# Reading a Nanobody Interface on a Flavobacterium N-Acetyltransferase Domain

The target is an N-acetyltransferase domain-containing protein from Flavobacterium, and the binder is a nanobody. Residues are numbered sequentially along each chain.

Target sequence: MNVTPTIERVTIKDAAEISDLILNNASFYLRSHYSDAQWRVFKRYYSIETIQQKILKQQMFCAKLGNTIVGTIAIDHDYVVGFYTHVDYANKGIGSKLLRYIEKEAQEMGHSEIYLASSPVGVDFYLKFGWQIVEELAIEYLGVPFVETVMKKRLQSMD

Starting nanobody sequence: QVQLQESGGGLVQPGGSLRLSCAASGSLFSIARLGWYRQAPGKQREQVATITPSRITDYADSVKGRFTISRDNAKNTVYLQMNSLKPEDTAVYYCNAIFYGASSGEIDSWGQGTQVTVSS

The two are predicted to dock like this:
Amino acid sequence: MNVTPTIERVTIKDAAEISDLILNNASFYLRSHYSDAQWRVFKRYYSIETIQQKILKQQMFCAKLGNTIVGTIAIDHDYVVGFYTHVDYANKGIGSKLLRYIEKEAQEMGHSEIYLASSPVGVDFYLKFGWQIVEELAIEYLGVPFVETVMKKRLQSMD
Amino acid sequence: QVQLQESGGGLVQPGGSLRLSCAASGSLFSIARLGWYRQAPGKQREQVATITPSRITDYADSVKGRFTISRDNAKNTVYLQMNSLKPEDTAVYYCNAIFYGASSGEIDSWGQGTQVTVSS
């Protein structure tokens, strides 16, 4: 396969491209499931400014094909966050590569189990990769409820 | 939002025990990573113990074997059982809850703290 992304740590200069990637992905897959209020909150939490703050706080990684960021994923303690792929690169294994990468990073950090919250559209993907549902609930952000599914995956302690 | 309220602090002699409690509001408790942190006079806040939604625990080396963190999801309460207390355990103890959402970001909530004083 000639399309093999590289995975690397993001820097602050990547924030605008990451924000665009996430918002385009969500506009394609999530927008129709959201009210206008939900969409405004979502855009706020993935704005360029917020991504810059996340890069400083979290361990954020991206997948690149050439000079193009085609996916992003982050971890903070034992929570995986910010997992999105570029809409134009669907079904090319980028999501699975990023997910396996972050699981390995978490093992190296010494975590025995990791967690994430999934939008409704993401649950089946995580189930396929061995994640288990912990709980589904509506969680308010800025007074606006979002339905999210909390999932977990046990990590092996072997190298 | 998650609101956290600590209790159970006080004055105790070296070698004594205390049990701290942190009550939380809302359904977020069952899915949050919970923790106890402490800040001694003139020092920075440090992690003491954490517990995941699946009850996997982690402890600072200085308290391992003496302190035990636990959670009761039915009561929305996290506990810190502190045994064999030493003067260096004197600090304000804070409860923390962290949750990371898919769609809207993160929740990182702190209580106001409860004083623990260990003195002869």

Every structure described here was modelled, and every change in binding was estimated by computation from those modelled interfaces, not measured in a laboratory.

## CDR3: positions 100 and 104

The first variant made one change in the binder's CDR3 loop, Y100->Q. In the starting design, the first incumbent (the best design so far), Y100 hydrogen-bonded to the target's D76 and packed against its Y79 and V81. Predicted binding was weaker, so Y100 stayed. Q100 kept the hydrogen bond and both packing partners, so the contacts alone do not explain the loss. One plausible reason is that glutamine has no aromatic ring to lay against Y79 and V81.

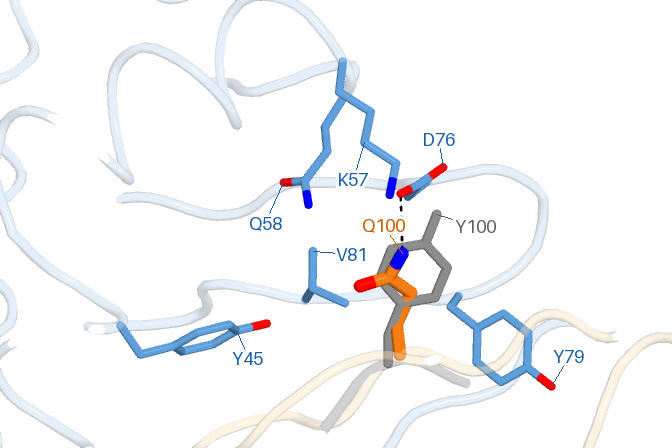
Close-up of Y100->Q with the target's D76, Y79 and V81; the old side chain is gray, the new one orange and the target's residues blue. Each close-up shows one of several predicted models, with close polar atoms joined by dashes; the text follows the consensus of the predictions, so the two can differ.

The same tyrosine was then replaced by an acid, Y100->D, with the same D76, Y79 and V81 contacts at stake. This too gave weaker predicted binding, and the incumbent was unchanged. D100 formed a salt bridge with the target's K57, but it lost the packing on V81 and put a negative charge close to D76, which is also negative. That repulsion, along with the missing ring, probably outweighed the salt bridge.

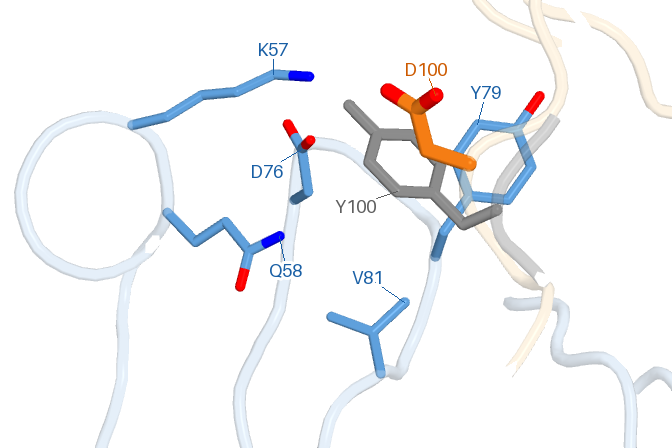
Close-up of Y100->D with the target's K57, D76, Y79 and V81.

Further along CDR3, the next variant carried S104->R. S104 is a small residue that packed against the target's Y141 and F146. With arginine there, predicted binding was weaker, and the serine was kept. The model could not settle on a reliable placement for R104, so its contacts cannot be read. A long, charged side chain is likely a poor match for a spot lined by two aromatic residues.

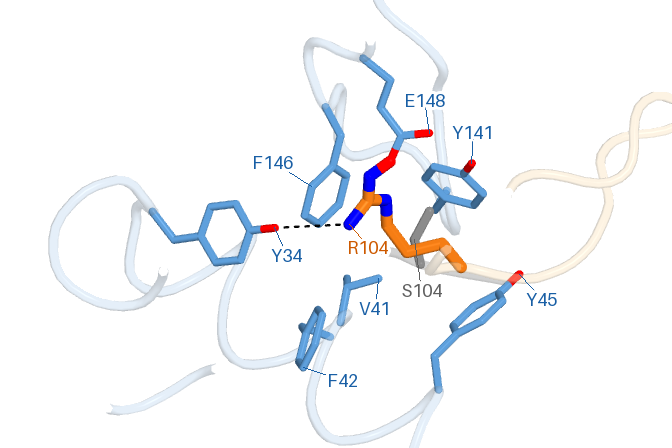
Close-up of S104->R with the target's Y141, F146 and neighboring residues.

## CDR1 and the middle of CDR3: positions 31, 101 and 102

Two changes came together in the next variant: I31->F in CDR1 and G101->F in CDR3. I31 made a backbone hydrogen bond to the target's Y79 and packed on V150, while G101 had only marginal contact with Y46, A117 and E148. Predicted binding was stronger, and both changes were carried forward. F31 kept the backbone bond and the V150 contact and added V134 and E135; F101 packed on L137, I139 and E148. Elsewhere, the binder's R33 gained a salt bridge with D76, while F99 lost its packing on I139 and V150. The added aromatic surface over a largely greasy patch is a likely reason, but the pair was not separated, so neither phenylalanine can claim the credit.

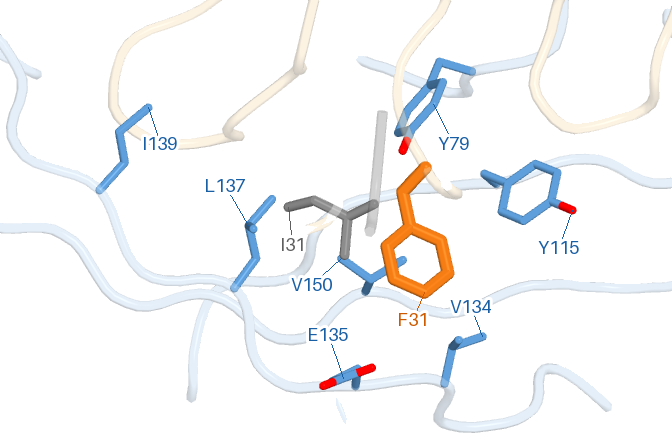
Close-up of I31->F with the target's Y79, V134, E135 and V150.

Another pair followed on the new incumbent: F31->W and A102->M. F31 had the contacts just described, and A102 made backbone hydrogen bonds to the target's Y46 and E148. Predicted binding was far weaker, and both changes were dropped. Yet W31 gained a hydrogen bond to E135 and packing on Y115, and M102 kept its backbone bonds while packing on F42, Y45, F146 and E148. The contacts therefore do not explain the drop. Crowding by two larger side chains is possible, but which of them did the harm is unknown.

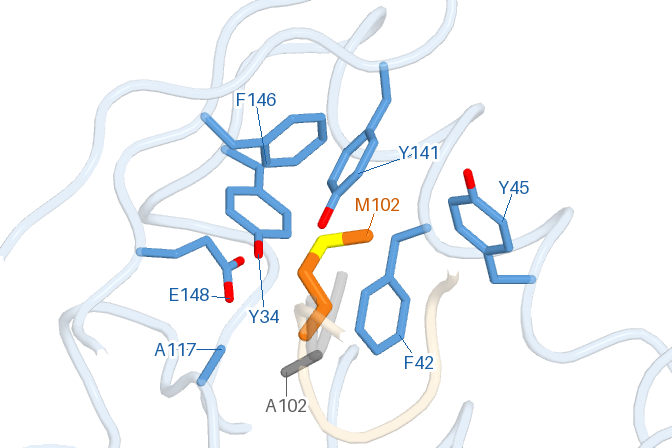
Close-up of A102->M with the target's F42, Y45, F146 and E148.

## CDR3 again: positions 100, 101 and 105

Position 100 came up again with Y100->P. In the incumbent, Y100 hydrogen-bonded to D76 and packed on D76, Y79 and V81. Proline made predicted binding far weaker, and the tyrosine stayed. No dependable placement emerged for P100. Proline has neither an aromatic ring nor a polar side-chain group, so it probably cannot replace what tyrosine offers here.

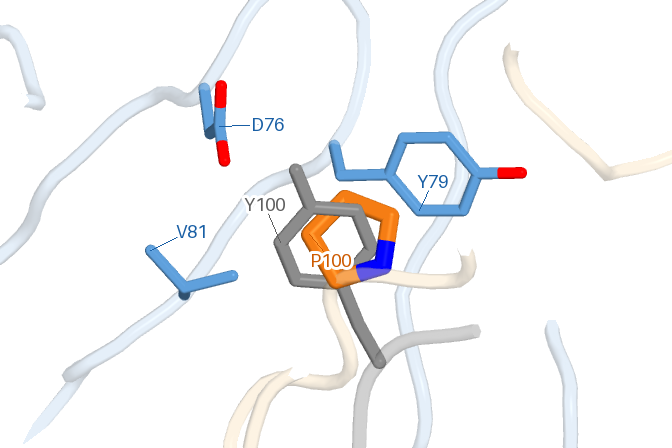
Close-up of Y100->P with the target's D76, Y79 and V81.

The next variant combined F101->R with G105->Y. F101 packed on the target's L137, I139 and E148; G105 only grazed Y45. The result was far weaker predicted binding, and the incumbent stood. Neither new side chain was placed with confidence. Exchanging a greasy ring for a positive charge beside L137 and I139 is a likely cost, but this variant cannot tell it apart from any effect of Y105.

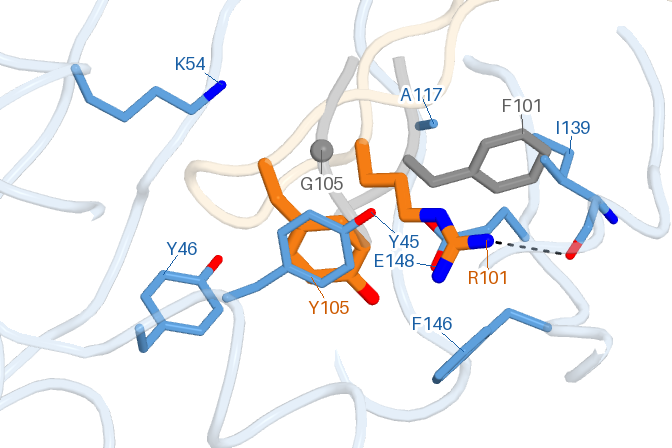
Close-up of F101->R and G105->Y with the target's Y45, I139 and E148.

G105 was then changed alone, to another aromatic residue: G105->F. The glycine it replaced had only its slight contact with Y45. Predicted binding fell far below the incumbent's, and glycine was retained. The position of F105 was uncertain, so the model shows no specific clash. A bulky side chain may simply not be tolerated where glycine has none.

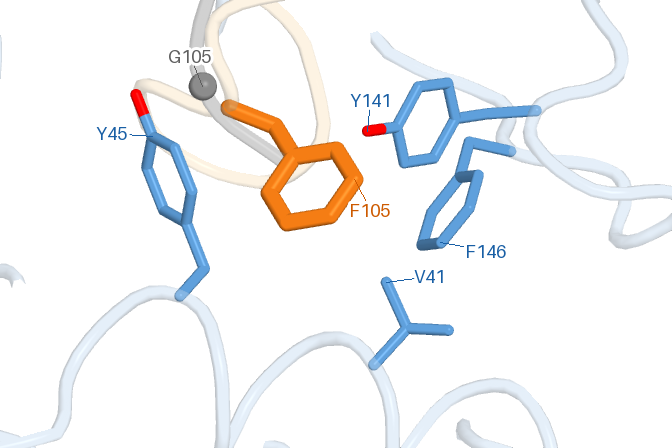
Close-up of G105->F with the target's V41, Y45, Y141 and F146.

A charged residue was tried at the same place, G105->R, again replacing a glycine that scarcely met Y45. Predicted binding was once more far weaker, and the change was not kept. R105 also lacked a trustworthy placement. Since arginine and phenylalanine differ greatly in chemistry but are both large, size is the simpler shared explanation.

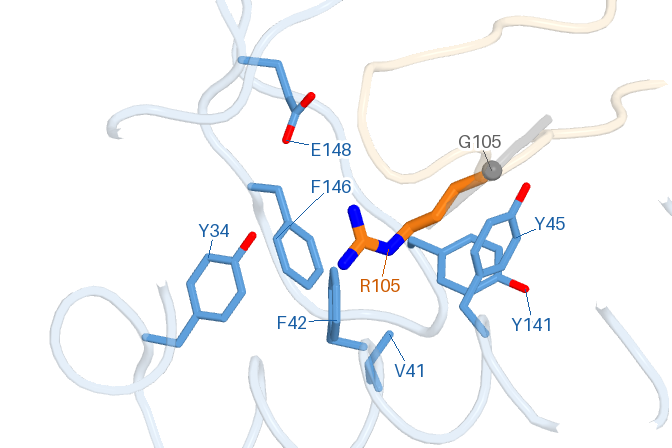
Close-up of G105->R with the target's Y45, Y141, F146 and E148.

At position 100, the next change was Y100->L, which put the D76 hydrogen bond and the packing on D76, Y79 and V81 to the test with a greasy, non-aromatic side chain. Predicted binding was far weaker, so Y100 remained. L100 had no clear placement. Leucine is hydrophobic but cannot hydrogen-bond through its side chain and has no ring, which suggests that greasiness alone is not enough here.

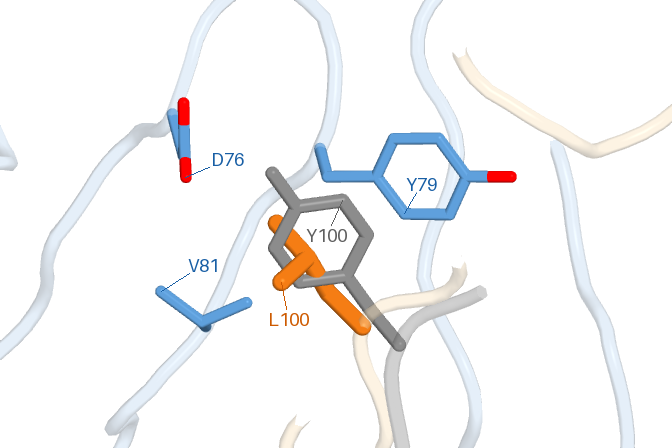
Close-up of Y100->L with the target's D76, Y79 and V81.

## CDR3 position 104 and CDR2 position 53

S104->T was a smaller step at a position seen earlier. In the incumbent, S104 packed on the target's Y141. Predicted binding was stronger, and T104 entered the incumbent. It packed on both Y141 and F146, and small gains appeared elsewhere, including F31 on Y115. Threonine's extra methyl group probably adds a little greasy contact without the bulk or charge of arginine.

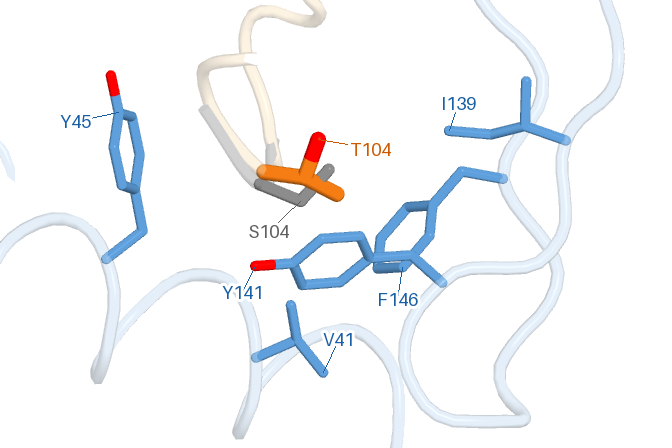
Close-up of S104->T with the target's Y141 and F146.

In CDR2, the next variant made the change P53->V. P53 packed on the target's D78 and Y115. Predicted binding was stronger again, and V53 was carried forward. The valine kept its packing on Y115 and made a backbone hydrogen bond to D78, the likeliest local reason for the gain. Other contacts shifted too: the binder's E106 gained a salt bridge with K54, while S27 lost a hydrogen bond to E135.

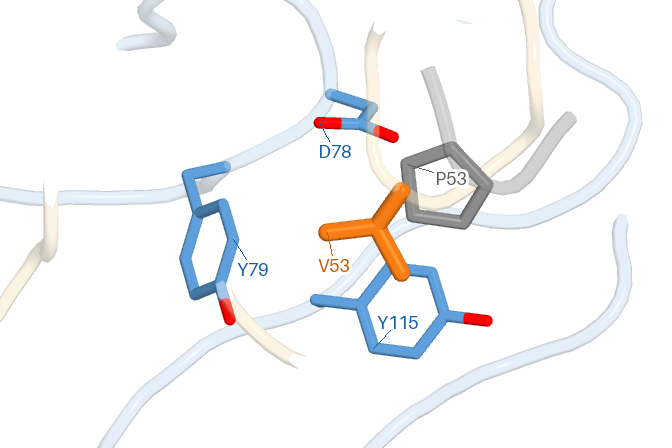
Close-up of P53->V with the target's D78, Y79 and Y115.

## CDR3 positions 105 and 103, and CDR2 position 55

G105->I put a branched, greasy side chain in place of the glycine that lightly touched Y45. Predicted binding was weaker, and G105 stayed. This time the new residue was placed, packing on Y45 and Y141, but the binder's pose shifted and S103 lost its contacts with F146 and E148. The added bulk probably bought local packing at the expense of the neighboring loop.

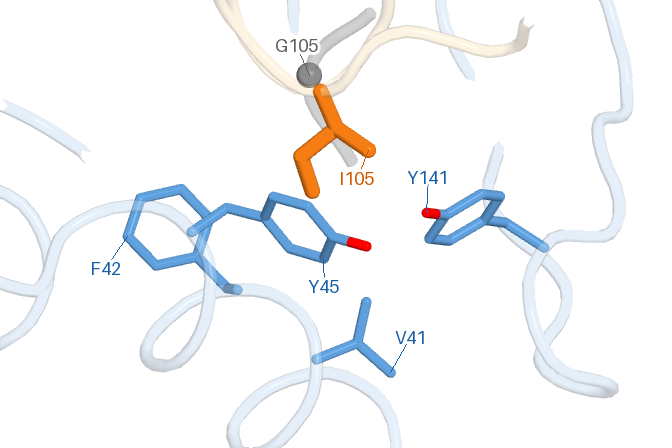
Close-up of G105->I with the target's V41, F42, Y45 and Y141.

Next came S103->M. S103 packed on the target's F146 and hydrogen-bonded to E148 through both its backbone and its side chain. Predicted binding was about the same, and the incumbent was left as it was. M103 kept the F146 packing and the backbone bond, added packing on Y34 and F42, and lost the side-chain bond. The greasy gain and the polar loss may roughly cancel.

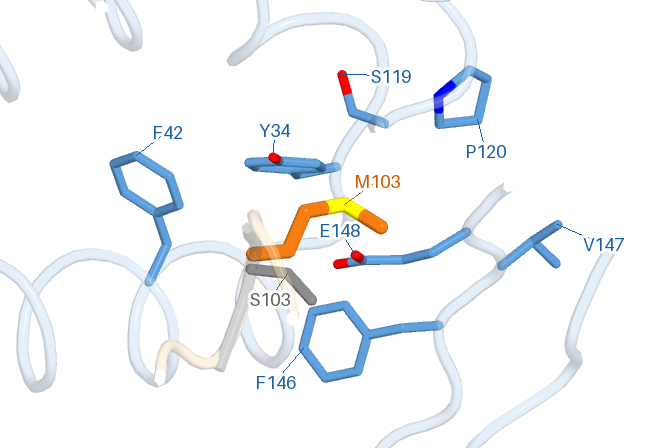
Close-up of S103->M with the target's Y34, F42, F146 and E148.

R55->G changed a CDR2 residue that had no steady contact with the target. Predicted binding was essentially unchanged, and R55 was kept. G55 had no steady contact either, which fits the flat result.

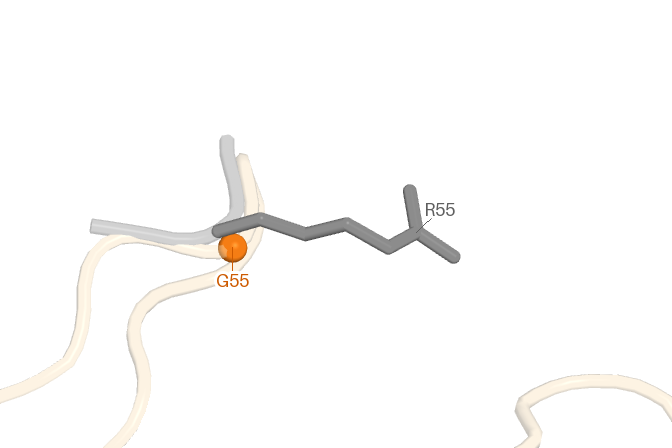
Close-up of R55->G, where no target residue is close enough to be drawn.

## The resulting interface

The best design overall carries I31->F, G101->F, S104->T and P53->V, and its predicted binding is far stronger than that of the starting nanobody.

Final nanobody sequence: QVQLQESGGGLVQPGGSLRLSCAASGSLFSFARLGWYRQAPGKQREQVATITVSRITDYADSVKGRFTISRDNAKNTVYLQMNSLKPEDTAVYYCNAIFYFASTGEIDSWGQGTQVTVSS

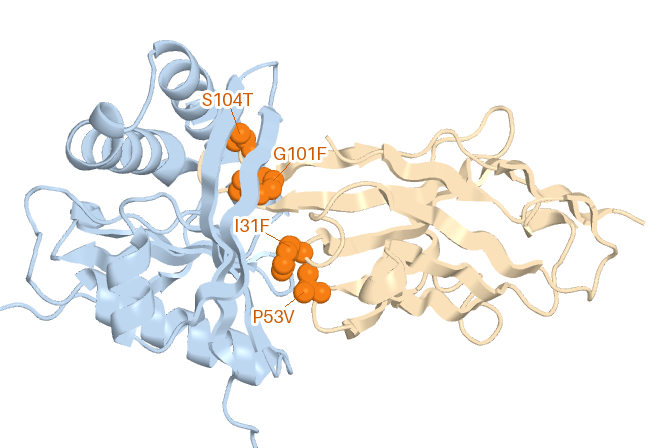
The whole final complex, with the target pale blue, the binder pale orange and the side chains that differ from the start shown as orange spheres.

## What this target wants from a binder

The predictions favor tyrosine at position 100, where it packs on Y79 and V81 and hydrogen-bonds to D76. Glutamine, aspartate, proline and leucine all did worse, so neither polarity nor greasiness alone was enough. An added negative charge beside D76 looks especially unpromising.

They also favor aromatic side chains at 31 and 101, facing the greasy surface around V134, I139 and V150, though these were gained together and their shares are unknown. Tryptophan at 31 and arginine at 101 each appeared only in losing pairs, so the case against them is suggestive.

Position 104 needs something small that can pack on Y141 and F146: threonine was favored over serine, and arginine was disfavored. Position 53 suits valine, which packs on Y115 while its backbone bonds to D78. Position 105 is best left as glycine, since phenylalanine, arginine and isoleucine each weakened predicted binding on their own.

Position 103 accepts serine or methionine about equally, and position 55 appears to matter little, at least for arginine and glycine. At 102, alanine's backbone bonds to Y46 and E148 are worth keeping, but methionine was never tested there alone.